Researcher: How does a small protein grip a surface where exposed aromatic rings lie among charged side chains? That is the problem posed by this site on dephospho-CoA kinase from the TACK group.

Target: MKKLIVCLTGMPGSGKTVVSEVAREMGLKVYSMGDAVRKEVLRRESVLDWRSVRKTMFKLREEEGPRAVAKLVVKEMRGDEWSIAVVEGVRSLDEVEEFKSMGDVIVLAVHSSPRDRYVRMRARGREGDPKSLEELRRRDLDELSLGLGNVIALADYVIVNDSSLEDLRSRARHVIERIVGGLTREDKS

Starting binder, 64 residues: NSDYSDSHKKILRVEFRRFAYELADDAENLYKKAKKGKFDKKEFEKLKEDIKDLIKDYKKVFGQ

Predicted structure:
Amino acid sequence: MKKLIVCLTGMPGSGKTVVSEVAREMGLKVYSMGDAVRKEVLRRESVLDWRSVRKTMFKLREEEGPRAVAKLVVKEMRGDEWSIAVVEGVRSLDEVEEFKSMGDVIVLAVHSSPRDRYVRMRARGREGDPKSLEELRRRDLDELSLGLGNVIALADYVIVNDSSLEDLRSRARHVIERIVGGLTREDKS
Amino acid sequence: NSDYSDSHKKILRVEFRRFAYELADDAENLYKKAKKGKFDKKEFEKLKEDIKDLIKDYKKVFGQ
Repeated sequence: MKKLIVCLTGMPGSGKTVVSEVAREMGLKVYSMGDAVRKEVLRRESVLDWRSVRKTMFKLREEEGPRAVAKLVVKEMRGDEWSIAVVEGVRSLDEVEEFKSMGDVIVLAVHSSPRDRYVRMRARGREGDPKSLEELRRRDLDELSLGLGNVIALADYVIVNDSSLEDLRSRARHVIERIVGGLTREDKS
Repeated sequence: NSDYSDSHKKILRVEFRRFAYELADDAENLYKKAKKGKFDKKEFEKLKEDIKDLIKDYKKVFGQ
């Protein structure tokens, strides 16, 4: 059976983590671009803080280029047994291309308005989260400049996160079931 | 003179900005501690080295 990779994408604060949690509950393997970075930082520097992340990321980009993080995830995935996997945190079409070497790729985007994302991020209170809508807009433009908008615009499936957490989880389950059940439909133009 | 492609530089610029925000947070925390009479000299020296290192890496990519 050919492998299927679901590239899960969306603007920061869109609800991607909830969707990946639902995927994991449904028995799918879930990989994270962010977790791959954290693991590599710990391997290289033995400590995880913003300084060790900075040093590691700069070196990774020098060594492996724009696809460095995707390559870390691919390496991890090759060491595991799975038929359907989710990769959380894909941010560019270039990264999507890296995963195509492993099998068929489906892009799943999670969308939430800038206002909803801001409200959600303020409620969780993480360090480094934007302190204003203006700051969020500037950071969003940075992500878009790196190609995140292209991945979202060209997604095969979209989940809109504009309601409750319970609704998001239900929508995630429904879409994931369609992706898994829709494999035979992809054979037709 | 740079060995970095345009797309590579774009990624690095965003990452440099992210880490500049981390520096700003550290500086703010140091200032708050100093206001409470808890100035941390080791943290201050570390912050100076962080700024120096960030600028060094930035110049390596952007040539300034």

Modeller: The binder lays two helices across the target's W50 and F58, meeting nearby arginines with acidic side chains. Every structure and binding effect here is computed, not measured.

Researcher: Take the binder mutations F19→M, Y21→S and L54→V. Beneficial, detrimental or neutral?

Modeller: Predicted to be detrimental. In helix 1, methionine trades F19's contacts with target W50 and V53 for F58, while serine loses Y21's hydrogen bond to target R138. In helix 2, valine gives up only a faint contact. The starting design remains the current lead.

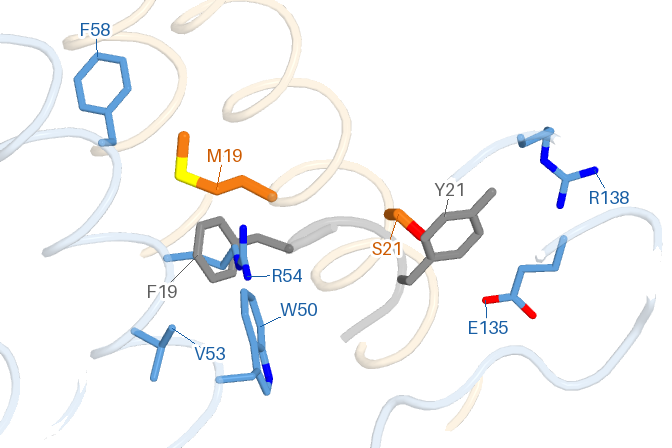
F19→M and Y21→S near target W50, R54, F58 and R138, with old side chains gray, new ones orange and target residues blue. Here and below, any dashes link polar atoms that lie close in one sampled model; a bond that most other predictions lack is treated as absent in the text.

Researcher: Do D26→L, D50→F and K60→E strengthen binding?

Modeller: No, predicted binding gets far weaker, with no reliable placement. Binder D26 in helix 1 and D50 in helix 2 pair with target R51, and K60 with target E62. Removing those attractions and putting an acid near E62 probably explains it.

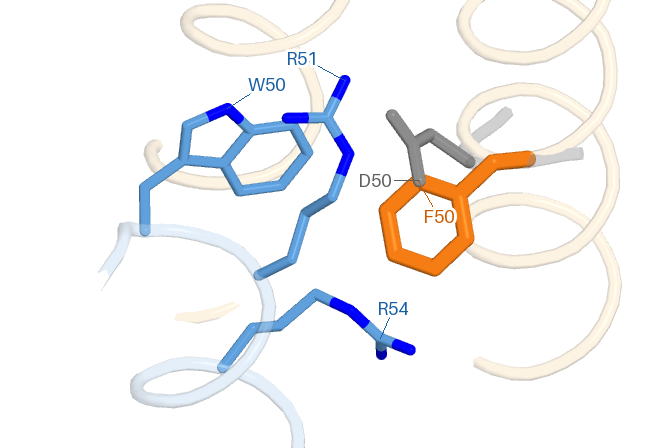
D50→F near target W50, R51 and R54, with the variant laid onto the earlier pose.

Researcher: With F19→E and D26→E, is binding stronger or weaker?

Modeller: Much weaker in the prediction, and the pose is uncertain. The binder loses a ring lying against target W50, V53 and R54. Glutamate keeps D26's charge, but its extra length may spoil the hydrogen bond to W50 and salt bridge to R51.

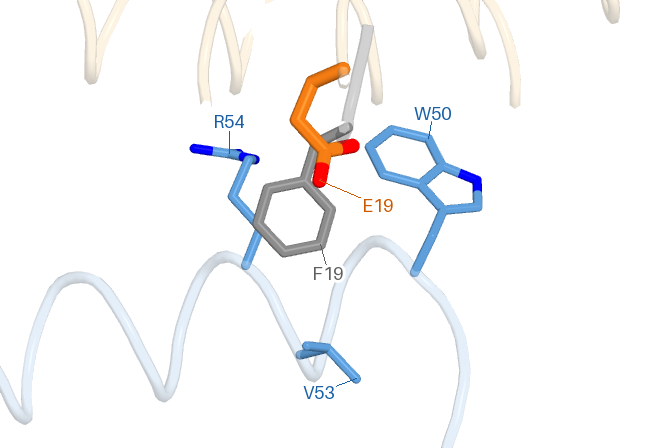
F19→E beside target W50, V53 and R54.

Researcher: Do L12→F and N29→K make this a weaker binder?

Modeller: No, a stronger one by prediction, and this variant becomes the current lead. Both lie in helix 1. Like leucine, phenylalanine touches target F58 and R61, and its broad ring may fit them better. Neither residue at 29 makes a steady contact here, though its contribution cannot be excluded.

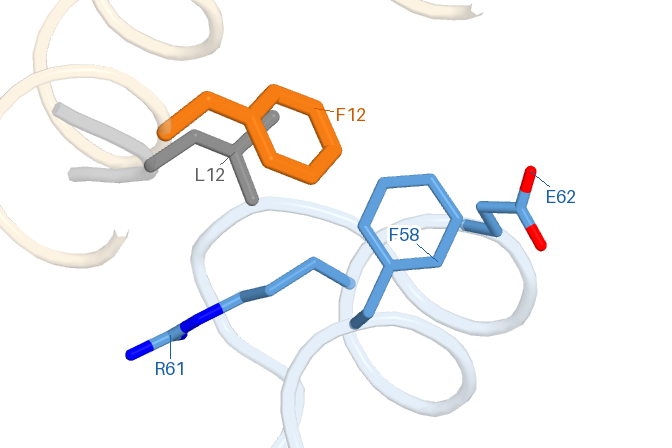
L12→F beside target F58, R61 and E62.

Researcher: How would you label E43→Y with L47→M?

Modeller: Detrimental, as modelled. In helix 2, tyrosine replaces E43's salt bridge to target R51 with a glancing touch, and methionine loses L47's faint contact there. The missing charge pair is a plausible cause.

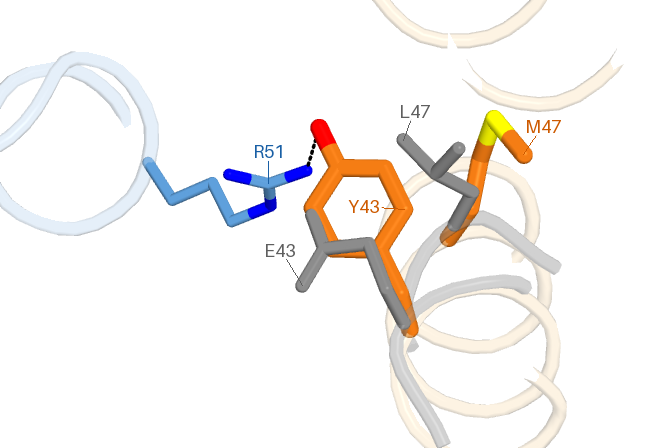
E43→Y and L47→M near target R51.

Researcher: Is binding strengthened by F19→L, D26→Y and D57→M?

Modeller: No, it is predicted to fall sharply, leaving no dependable pose. Besides shrinking residue 19, this variant removes binder D26's salt bridge to target R51 and, in helix 2, D57's to target R54. Neutral replacements presumably cannot satisfy those arginines.

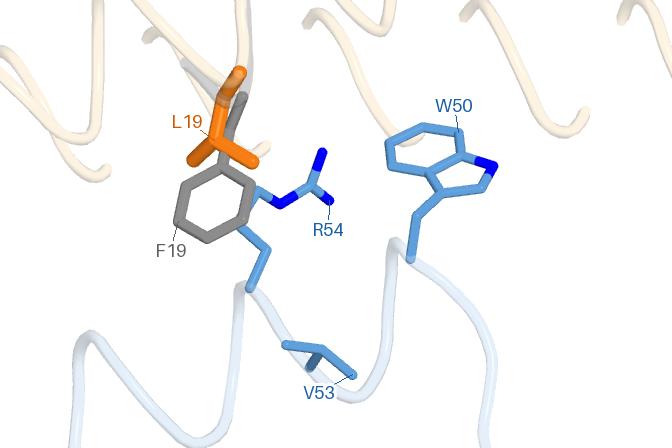
F19→L beside target W50, V53 and R54.

Researcher: Stronger or weaker with E15→T, D26→N and K46→R?

Modeller: Far weaker, computationally. In helix 1, threonine touches target F58 but loses E15's salt bridge to R61. Asparagine, shaped like aspartate but uncharged, loses target W50 and R51 and only grazes E127. Arginine at helix 2's position 46 keeps a positive charge near R51. Losing acids again looks costly.

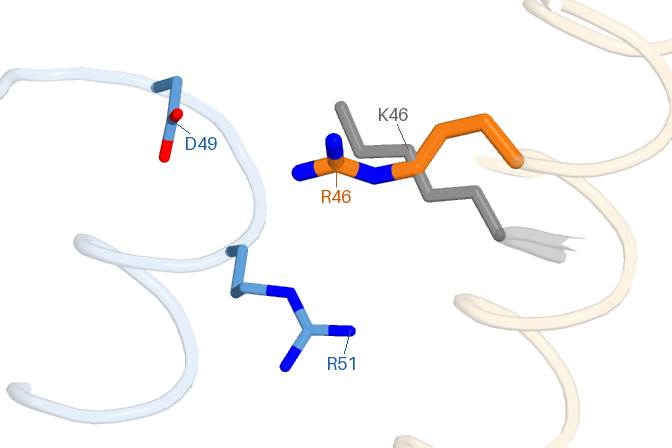
K46→R near target D49 and R51.

Researcher: Do K46→L and D57→A weaken the binder?

Modeller: Yes, greatly, according to the prediction. Leucine keeps contact with target R51 without lysine's repulsion, which sounds helpful. But alanine, although touching target F58 and E62, cannot pair with R54. The pose shifts, and binder E15 loses its salt bridge to target R61.

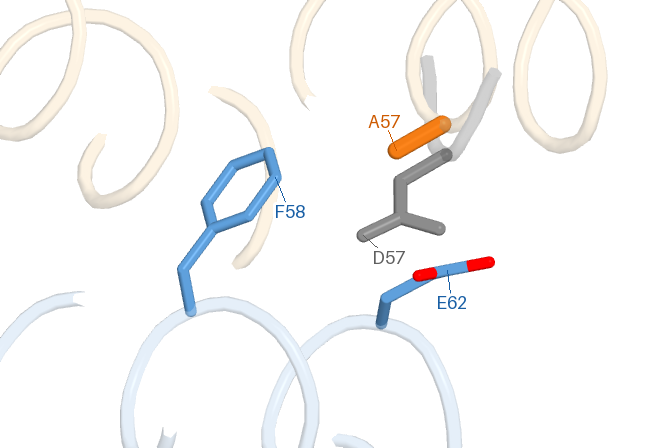
D57→A near target F58 and E62, with the old binder laid onto the new pose.

Researcher: What label fits D57→F with V61→S?

Modeller: Strongly detrimental in the prediction, with no settled pose. Both original helix 2 residues lie against target F58. Phenylalanine forfeits the charge pairing with target R54, and serine removes valine's nonpolar surface, so either could be responsible.

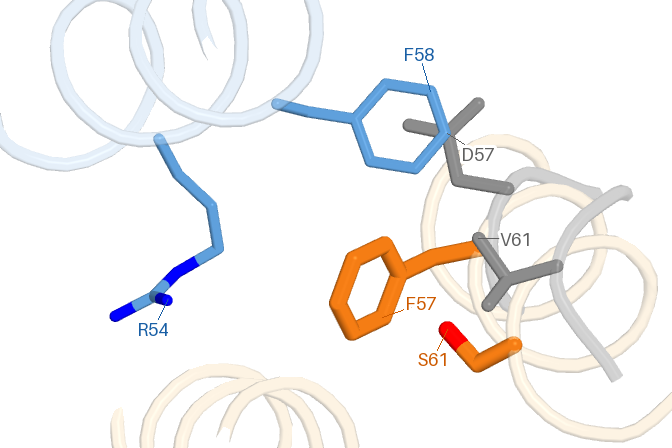
D57→F and V61→S near target R54 and F58.

Researcher: Do F16→N, F19→W and E22→K improve binding?

Modeller: No, modelled binding gets weaker. Along helix 1, asparagine loses F16's contact with target F58. Tryptophan retains target W50 and R54 but not V53, and lysine still touches W50, as glutamate does. Reduced cover over F58 may be the cost.

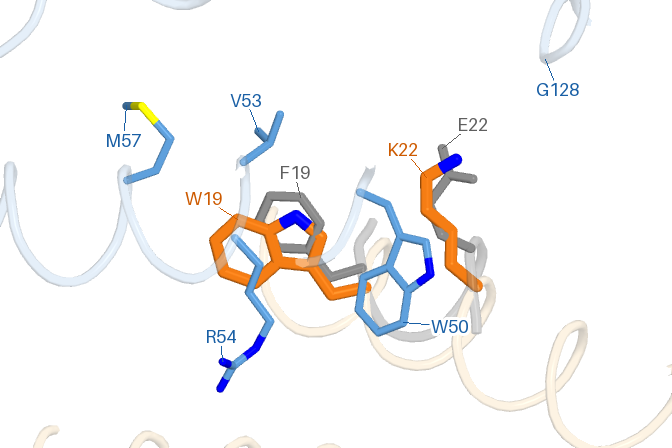
F19→W and E22→K near target W50, V53, R54 and M57.

Researcher: Which way does binding go with H8→T, F19→D and E22→N?

Modeller: Stronger, by prediction, making this the current lead. In helix 1, threonine loses H8's hydrogen bond to the backbone of target R61 and only brushes that region. Aspartate keeps just target R54, and asparagine maintains contact with W50. Binder Y4 gains a hydrogen bond to target E62. An acid may suit R54, but the earlier F19→E variant fares badly, and the contacts don't clearly explain this gain.

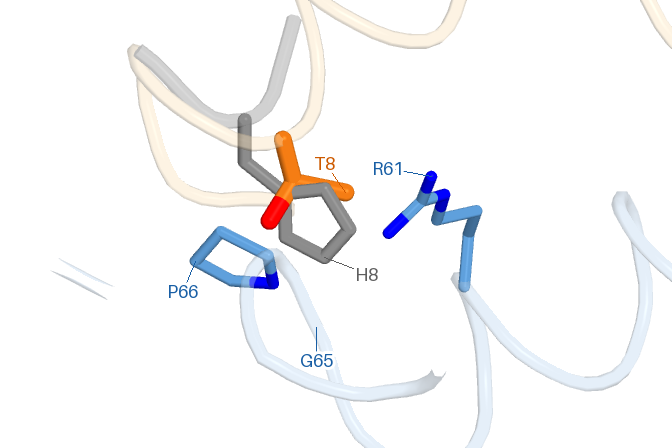
H8→T near target R61, G65 and P66.

Researcher: Is the binder weaker with R18→K and K46→H?

Modeller: Yes, predicted to be far weaker, with its position unresolved. Binder R18, in helix 1, pairs with target E143 despite lying near R91. Lysine keeps the charge but has less reach, while histidine may not reproduce K46's fit against target R51.

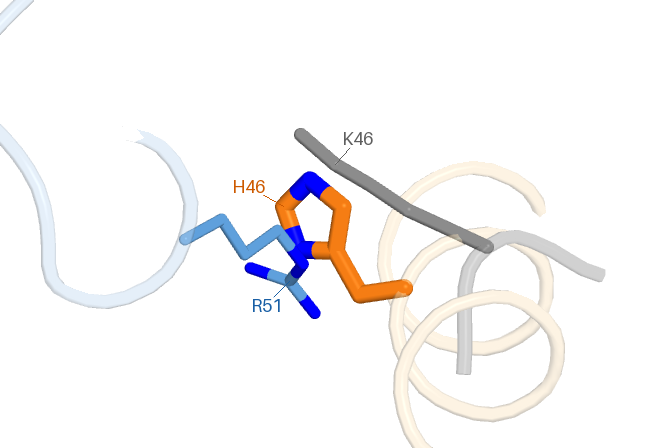
K46→H near target R51, with the variant laid onto the earlier pose.

Researcher: Are Y4→N and K10→F beneficial, detrimental or neutral?

Modeller: Heavily detrimental, as computed, and no trustworthy pose emerges. Binder Y4, in the opening loop, rests against target E62 and hydrogen-bonds to it, which shorter asparagine may not manage. In helix 1, phenylalanine adds a ring where K10 only skims target S145 and L146.

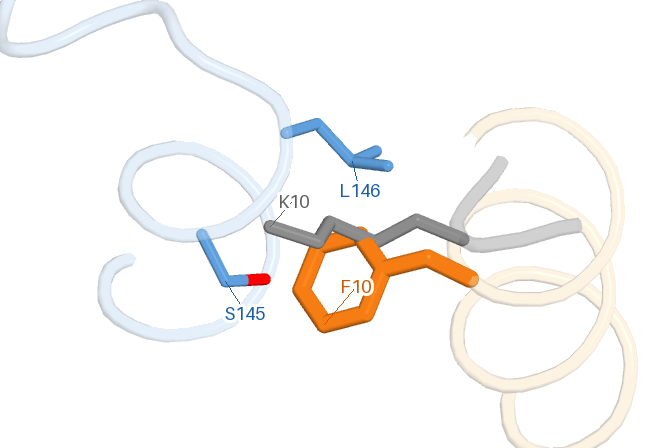
K10→F near target S145 and L146.

Researcher: Do F12→E and V14→F tighten binding?

Modeller: No, predicted binding drops steeply, and the docking is uncertain. Glutamate puts a charge where binder F12 covers target F58 and R61. Further along helix 1, phenylalanine may crowd the spot where V14 meets target D142 and L146.

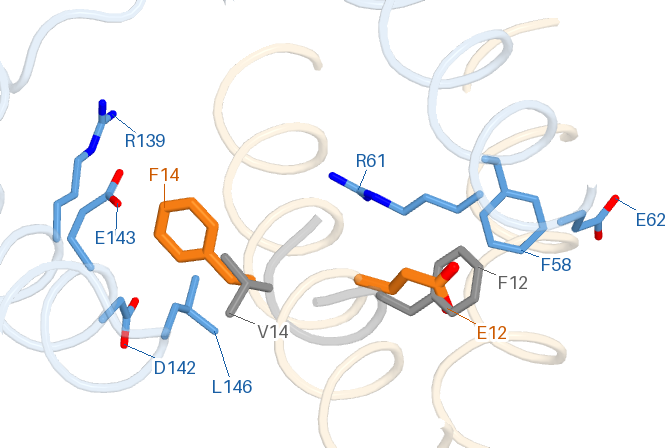
F12→E and V14→F near target F58, R61, D142 and L146.

Researcher: And K10→Y with V14→W: stronger or weaker?

Modeller: Much weaker, the prediction says. Tyrosine gains a hydrogen bond to the backbone of target S145, and tryptophan keeps valine's partners. Yet binder R18 loses its salt bridge to target E143, suggesting that the added bulk disturbs this stretch of helix.

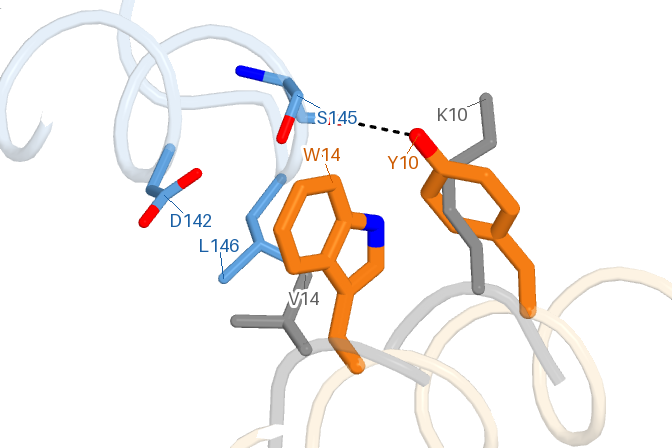
K10→Y and V14→W near target D142, S145 and L146.

Researcher: Do Y4→L, N22→L and K60→R make a weaker binder?

Modeller: Yes, weaker as modelled. Leucine at 4 touches target E62 but cannot hydrogen-bond to it, and leucine at 22 hardly reaches target W50. Arginine preserves K60's contacts with target F58 and E62. Binder D26 also loses its polar bonds to W50 and R51, which may contribute.

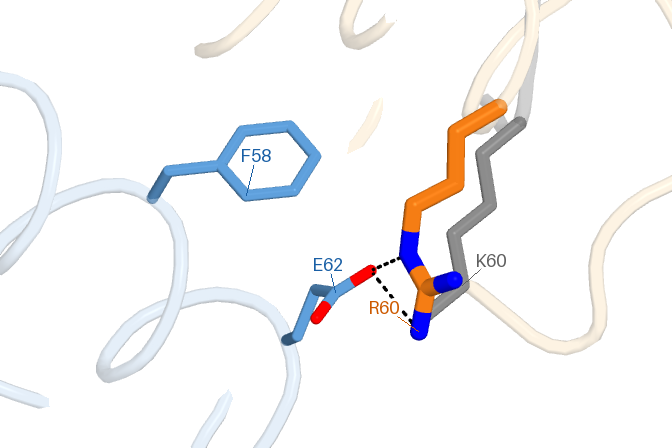
K60→R beside target F58 and E62.

Researcher: What is the label for R18→I with E43→W?

Modeller: Predicted to be severely detrimental, without a credible pose. Binder R18 pairs with target E143, and binder E43 with target R51. Nonpolar replacements can form neither salt bridge, which probably outweighs relieving the repulsion between R18 and target R91.

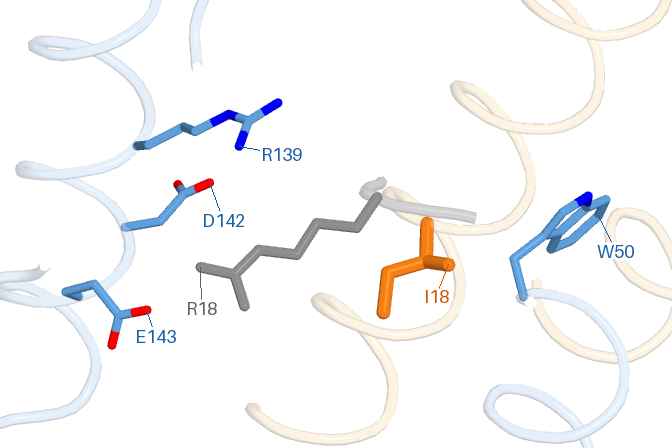
R18→I near target W50, R139, D142 and E143, with the variant laid onto the earlier pose.

Researcher: Which design comes out best overall?

Modeller: The one carrying H8→T, L12→F, F19→D, E22→N and N29→K. Its predicted binding is far better than the starting design's, and its interface is well defined. Binder K29 now pairs with target E127.

Final binder: NSDYSDSTKKIFRVEFRRDAYNLADDAEKLYKKAKKGKFDKKEFEKLKEDIKDLIKDYKKVFGQ

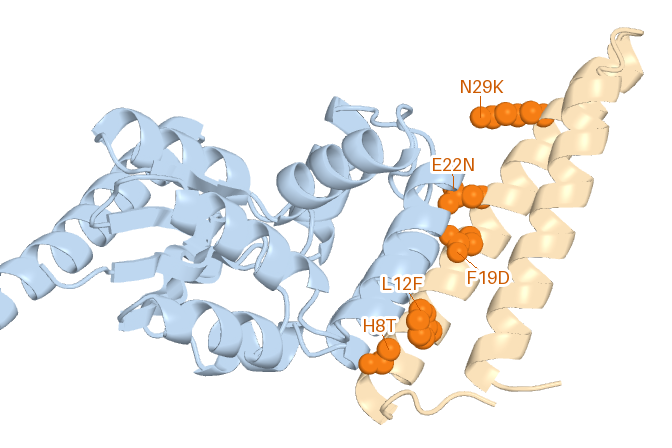
The final complex, with the target pale blue, the binder pale orange and side chains differing from the start as orange spheres.

Researcher: So what does this target want from a binder?

Modeller: The predictions favor nonpolar contact surrounded by matched charges, although mutations always come in groups, so individual roles are inferred. Binder F12, F16 and V61 cover target F58, I11 meets R61 and P66, and compact V14 meets L146. Target W50 takes binder N22 and L23, plus a hydrogen bond from D26.

Acids belong opposite the target's arginines: binder D26, E43 and D50 at R51, D57 at R54, and E15 at R61. The target's acids take binder R17 at D142, R18 at E143, and K60 and Y4's hydroxyl at E62. Position 19 need not be aromatic.

The predictions argue against swapping those charges for hydrophobic groups or adding rings at 10 and 14. Even conservative changes deserve caution, since every variant altering binder R18, D26, K46 or D57 is predicted to bind far worse.